Nanobody design against a ketosteroid isomerase-like enzyme

The site on this Pseudomonadota enzyme posed a mixed chemical problem. Its largely helical surface set acidic and basic side chains beside a stretch of small and nonpolar residues, so a binder had to cover hydrophobic surface without burying unpaired charges. All structures and binding outcomes here were computed, and none was measured experimentally.

Target sequence: MSTPLTASDLAALFDAFNRHDIDAVMAPFAEDCVFYTVAGEAEHGTRIEGREAIARAFTGVWTAMPDVQWADHSHFLSEDGTRGVSQWTFRATNPDGTRIEVQGADLFRIADGRIVEKQALRKQRPSIPAR

Starting nanobody, numbered sequentially along the chain: QWQLVESGGGLVQAGGSLRLSCTASGFTLKNVPVAWYRQTAGNEREWVAFIISERFIDYAKSVKGRFTISRDNAKNTVYLQMNSLKPEDTAVYYCATEATDYRGIRSIHWGQGTPVTVSS

The predicted pose of the binder on its target:
Amino acid sequence: MSTPLTASDLAALFDAFNRHDIDAVMAPFAEDCVFYTVAGEAEHGTRIEGREAIARAFTGVWTAMPDVQWADHSHFLSEDGTRGVSQWTFRATNPDGTRIEVQGADLFRIADGRIVEKQALRKQRPSIPAR
Amino acid sequence: QWQLVESGGGLVQAGGSLRLSCTASGFTLKNVPVAWYRQTAGNEREWVAFIISERFIDYAKSVKGRFTISRDNAKNTVYLQMNSLKPEDTAVYYCATEATDYRGIRSIHWGQGTPVTVSS
Repeated sequence: MSTPLTASDLAALFDAFNRHDIDAVMAPFAEDCVFYTVAGEAEHGTRIEGREAIARAFTGVWTAMPDVQWADHSHFLSEDGTRGVSQWTFRATNPDGTRIEVQGADLFRIADGRIVEKQALRKQRPSIPAR
Repeated sequence: QWQLVESGGGLVQAGGSLRLSCTASGFTLKNVPVAWYRQTAGNEREWVAFIISERFIDYAKSVKGRFTISRDNAKNTVYLQMNSLKPEDTAVYYCATEATDYRGIRSIHWGQGTPVTVSS
């Protein structure tokens, strides 16, 4: 019997994202997981399948924006625990020194206490001038 | 100001070994995905291996079991240990990092390359 994934587990996930700790981030993901990025050519962004490819994508964000934080995150789950939502404010500095501060969310599908799907969404906002 | 510099290439006989180095300046490689690619004349660059952490390492099928990628964070360097070299491994070897902007758009930062020649 698998341990259910909780809102506290989603909070810990985003704490790991904010520490830039790929091993902690990937721990709750299922072996055959799928990630949909915030942008891409398809209506769902870009579909990335598998733990190695997803880890590469997550660390790519930290590489581009070493100060990135998912601030003020909060989380909830559906009654049967098969869906989750994380809400946050994405804060980062672009390589050119301009800054990003946008609200967004992740939609999760959960099976057997593990994340099988993460779909990221963000509001559109122009970059903020460099300090 | 970001730079990746490969070194360690050269001429080696089949069955021999070489260790390639990829050193970064202007940024830190810790927790940054680093990949090795190789290229023969007239062909696209072929992925060889990548490393993010000890838990996230992968190799192209053609080199698995012969090549080992590793990282030394104190030296800001990623290594590719190439053993049991074959003439087919002859190529210019490039290290690269990948970055993903907030829109999900990827970019690749290449080193200058280090040539490897494996003679029969």

At the start, the binder's CDR1 lay against target H20, T59 and T63, and CDR2 covered the area around target D23 and A55. In CDR3, E98 formed a salt bridge with target R56, and Y102 reached target M65, F90 and I100. All edits were to the binder.

Trial 1 combined I52->L, F56->Q, T100->L and R106->Q, and predicted binding went down sharply. The variant could not be placed reliably. Binder F56 had covered a patch including target I22, M26 and A55, which polar glutamine may have suited poorly, but no edit was isolated.

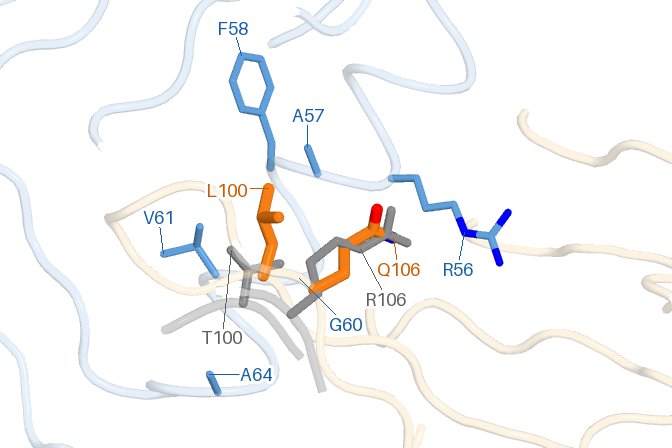
T100->L and R106->Q overlaid on the earlier pose near target R56, G60 and V61, with old side chains gray, new ones orange and target residues blue. These views use one predicted model apiece and draw its polar contacts as dashes; only those that persist from model to model count as bonds in the text.

Trial 2 made A35->W and A99->V, and the computed affinity was far lower than that of the best design so far. Binder A35 had grazed target R56, while A99 had rested against target T63 and A64. Larger side chains may have crowded these spots, though no dependable pose showed this.

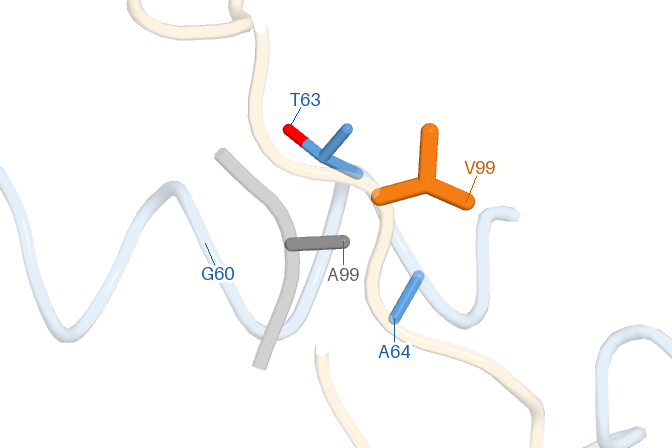
A99->V overlaid on the earlier pose near target G60, T63 and A64.

In trial 3, the D101->P and Y102->W form was predicted to perform worse than the best design so far. Its placement was uncertain. Proline restricts the backbone and tryptophan needs more room than tyrosine, so either could have unseated CDR3 from target M65, F90 and I100.

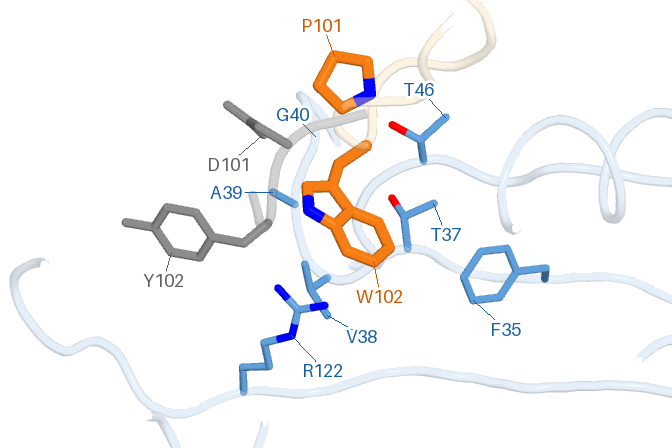
Y102->W and D101->P overlaid on the earlier pose near target V38, A39 and R122.

In trial 4, I52->L with R103->D seemed favorable to predicted binding. Binder L52 kept contact with target A55 and R56 but lost T59. Binder position 103 only brushed target R122, yet reversing its charge may have eased repulsion, and neighboring Y102 now leaned against that arginine. Both edits were carried forward, their shares unresolved.

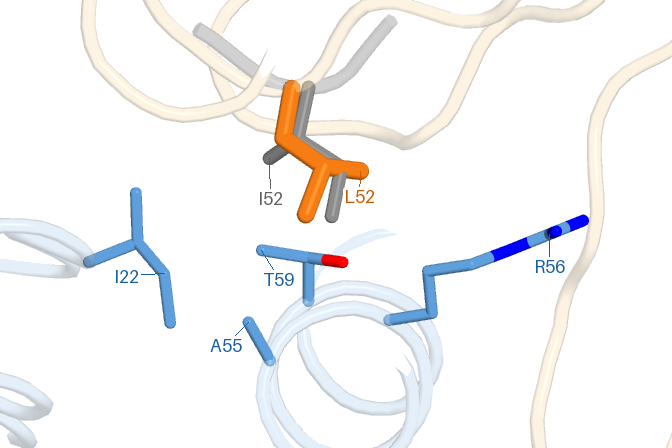
I52->L beside target A55, R56 and T59.

Trial 5, Y102->F, gave roughly equal predicted affinity. The ring lost target M65 but kept target F90, I100, V102 and R122, and the backbone hydrogen bond to R122 survived. The hydroxyl therefore appeared dispensable, though the edit was not adopted.

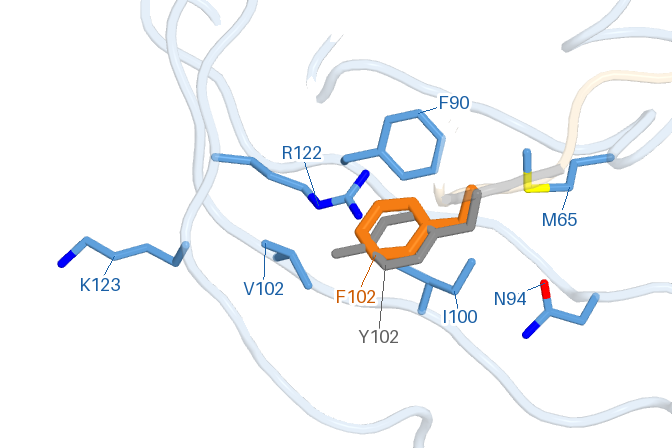
Y102->F among target M65, F90, I100, V102 and R122.

With F56->W in trial 6, predicted binding went up. The larger CDR2 ring retained target M26, E52 and A55 and added R51, plausibly because indole covers more of the nonpolar stems of those long side chains. Elsewhere, binder N31 and V32 gained packing with target H20 and W62, respectively, and binder Y102 gained a hydrogen bond to target R122. W56 was kept.

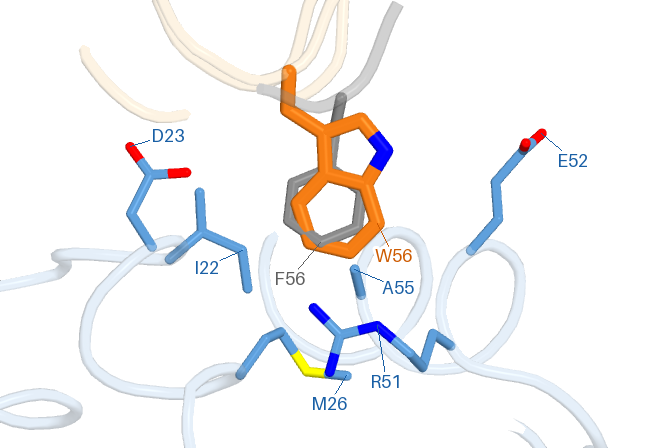
F56->W beside target M26, R51, E52 and A55.

Trial 7 introduced L52->G, T100->N, D101->E and Y102->R, and modelled affinity was much lower than for the best design so far. No trustworthy pose emerged. Glycine removed the side chain lying against target A55 and R56, and arginine put a charge where tyrosine had met a hydrophobic cluster beside target R122. Either might have contributed.

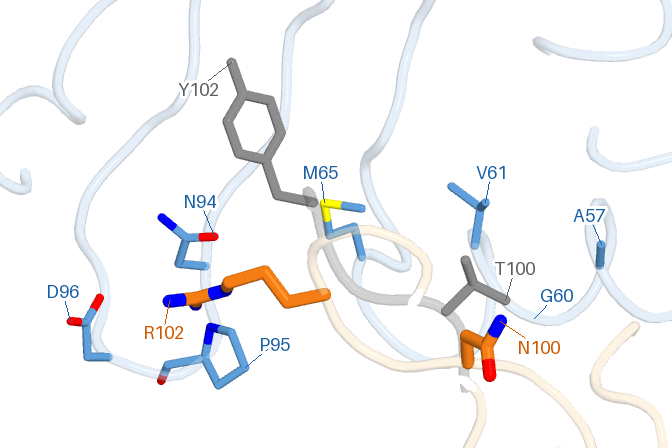
Y102->R and T100->N overlaid on the earlier pose near target G60, V61, M65 and N94.

In trial 8, the form with F27->V, V32->T, P33->Q and T100->L was predicted to outperform the best design so far. Binder L100 preserved the backbone hydrogen bond to target G60 and extended its packing from target G60 and V61 to A57, a nonpolar stretch that probably suited leucine. In CDR1, Q33 met target R56 instead of T59 and G60, V27 drew back from target T63, and T32 lost target W62. All were carried forward, with the credit belonging to the set.

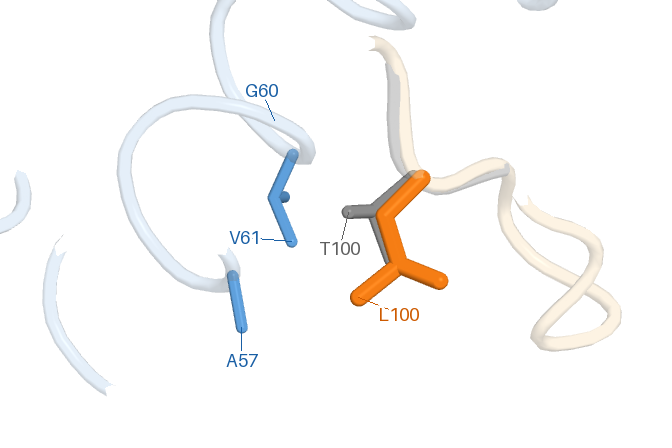
T100->L beside target A57, G60 and V61.

In trial 9, D101->I appeared strongly unfavorable to computed binding. The aspartate had only skimmed target A64 and M65, and isoleucine still skimmed A64, so the contacts did not explain the drop. Aspartate may have supported the shape or solvation of CDR3.

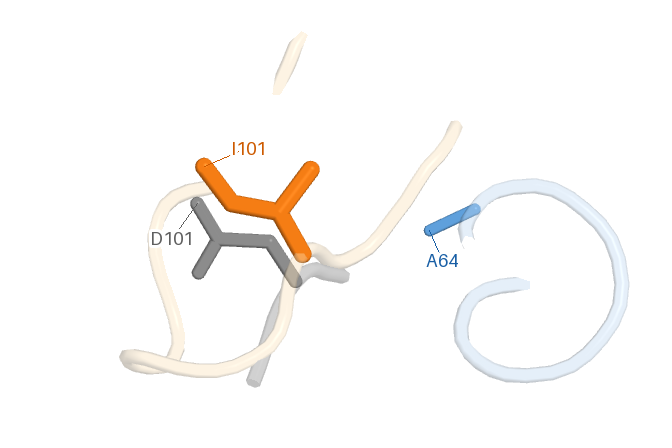
D101->I beside target A64.

Trial 10, W56->E with E98->Y, brought a large loss of predicted affinity. The new contacts could not be established, but the edits removed both the ring against target M26 and R51 and the salt bridge to target R56. Binder E56 might also have been repelled by target E52.

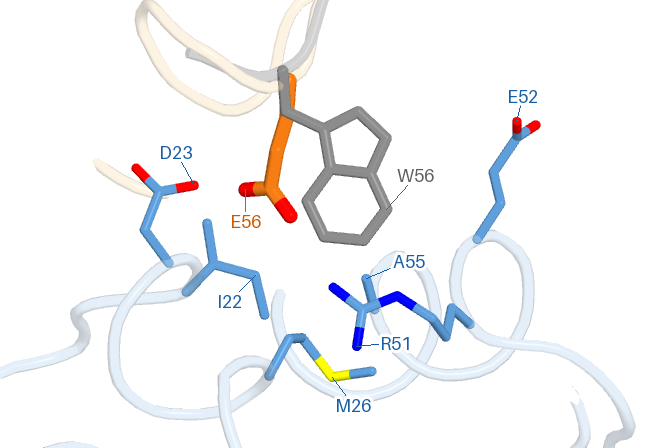
W56->E overlaid on the earlier pose near target M26, R51 and E52.

With the reversion Q33->P in trial 11, predicted binding fell steeply. Glutamine had lain against target R56, and the proline variant had no reliable placement. Lost packing was a possible cause, although earlier designs had accommodated proline here.

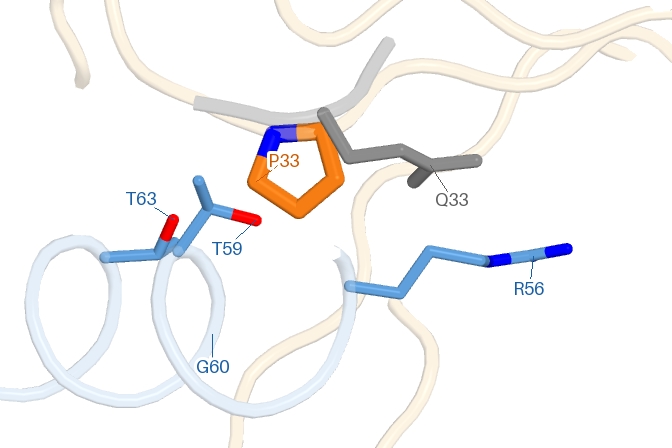
Q33->P near target R56, T59, G60 and T63.

Trial 12 paired Q33->P with Y102->F, and the expected affinity was about that of the best design so far. Binder P33 traded target R56 for T59 and G60, while F102 kept the tyrosine's contacts and added target V102. These contacts did not explain why proline was tolerated this time, but the result argued against a strict need for glutamine. Neither edit was retained.

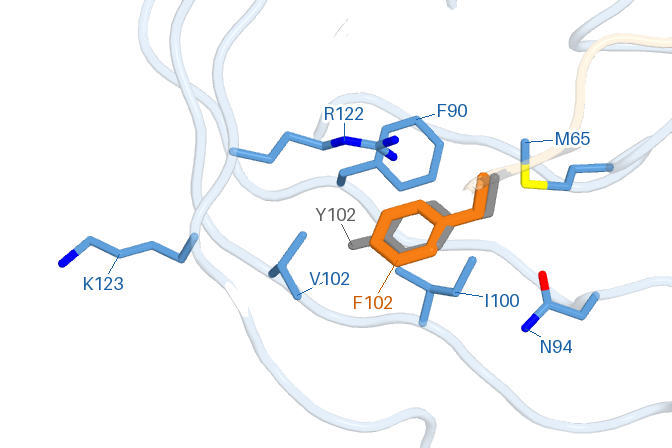
Y102->F among target M65, F90, I100, V102 and R122.

In trial 13, the Q33->P, R55->G, W56->F and L100->T form performed far worse in prediction than the best design so far. Its pose was unresolved. The reversions undid parts of earlier gains, and glycine removed a positive charge near target D23, so several losses may have added up.

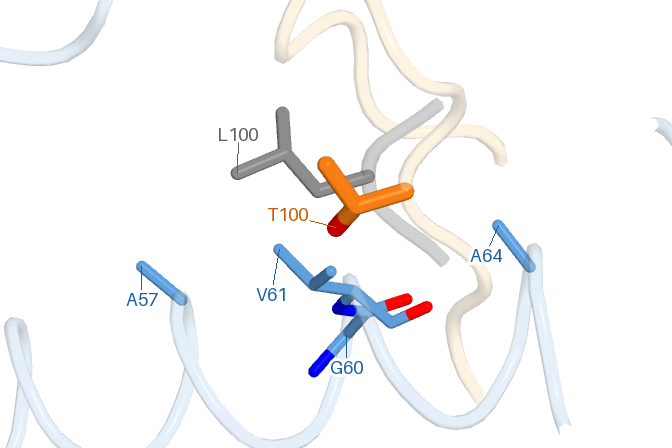
L100->T overlaid on the earlier pose near target A57, G60 and V61.

In trial 14, L52->N with A99->S seemed highly unfavorable to modelled binding. Binder L52 had pressed against target R56 and T59, and A99 against target T63 and A64. Polar groups are costly to bury without hydrogen bond partners, a plausible explanation that the uncertain structure could not confirm.

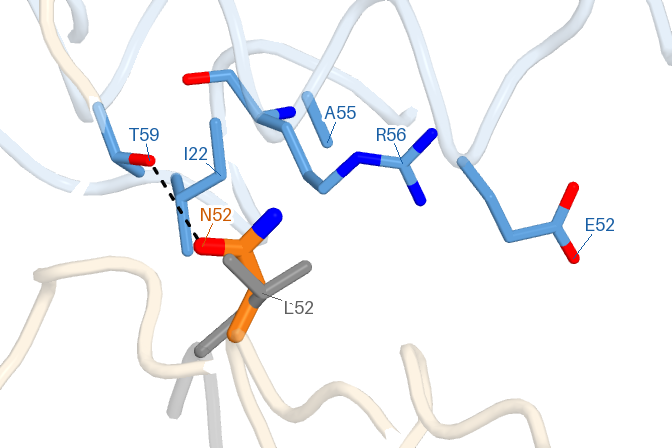
L52->N near target A55, R56 and T59.

Trial 15 tried Y102->F alone again and gave near parity in predicted affinity. Phenylalanine held target M65, F90, I100 and R122 and added V102, again suggesting that the ring and backbone did most of the work. Tyrosine stayed in the design.

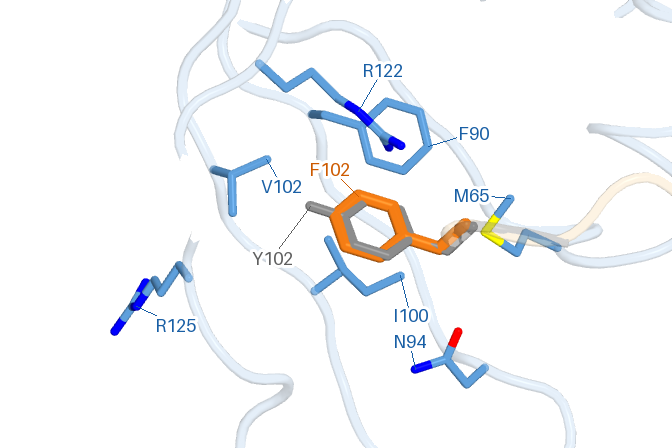
Y102->F among target M65, F90, I100, V102 and R122.

With T32->S and F50->I in trial 16, predicted binding rose. In CDR1, S32 stayed against target T63 and gained a hydrogen bond to it, while binder E98 lost its backbone bond to the same threonine. In CDR2, I50 contacted target R56, whereas phenylalanine had met target E52. Either edit could have helped, and both were carried forward.

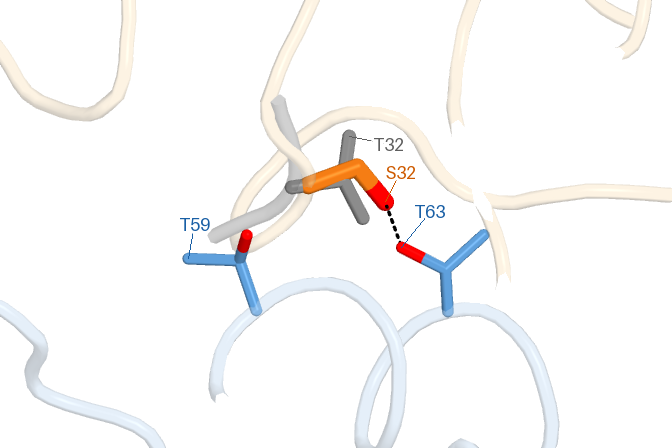
T32->S beside target T59 and T63.

Trial 17 made V27->I and I50->T, and computed affinity was seemingly unchanged from the best design so far. Neither new side chain touched the target consistently. Binder I50's contact with target R56 thus appeared expendable, as did V27's faint contact with target T63. The edits were not kept.

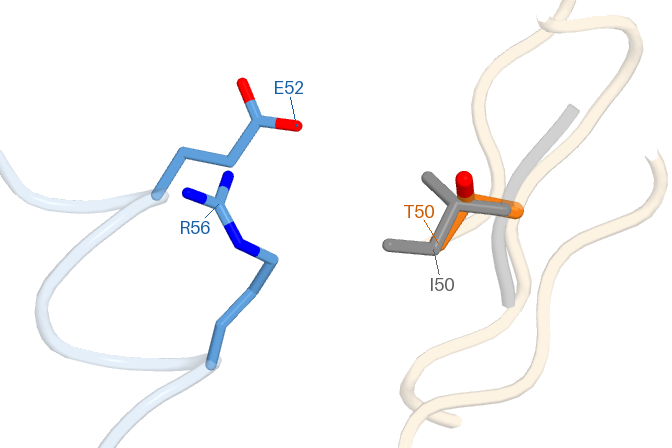
I50->T near target E52 and R56.

The best design overall came from trial 16 and was predicted to bind far better than the start, with a confidently modelled interface. It carried F27->V, V32->S, P33->Q, F50->I, I52->L, F56->W, T100->L and R103->D.

Final sequence: QWQLVESGGGLVQAGGSLRLSCTASGVTLKNSQVAWYRQTAGNEREWVAIILSERWIDYAKSVKGRFTISRDNAKNTVYLQMNSLKPEDTAVYYCATEALDYDGIRSIHWGQGTPVTVSS

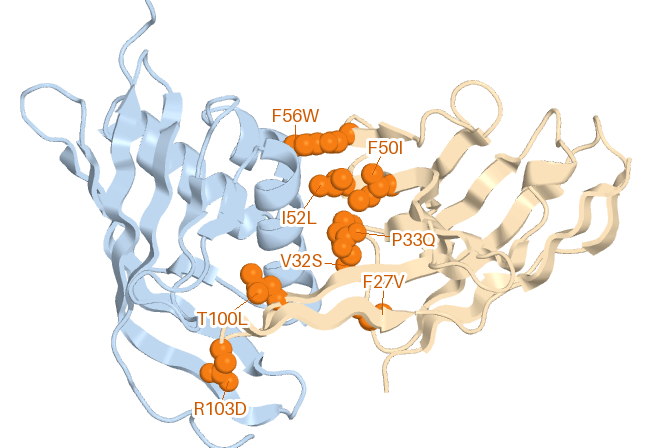
The final complex, with the target pale blue, the binder pale orange and side chains that differ from the start as orange spheres.

The predictions favored a binder with an aromatic anchor in both CDR2 and CDR3: tryptophan at 56 against target M26, R51, E52 and A55, and tyrosine or phenylalanine at 102 against target F90, I100 and R122. Between them, the favored designs laid nonpolar L52, A99 and L100 along the target helix from A55 to A64. Polar contacts completed the modelled interface, joining binder E98 to target R56, binder S32 to target T63, and binder S53 and R55 to target D23. Of the retained edits, only W56 was shown to help on its own, and binder positions 27 and 50 looked permissive.

The predictions disfavored isoleucine in place of binder D101, and returning to proline at 33 was risky, depending on context. Combined edits also suggested avoiding polar residues at binder 52, 56 and 99, glycine at 52, extra bulk at 35 and 99, a positive charge at 102, and loss of the acid at 98.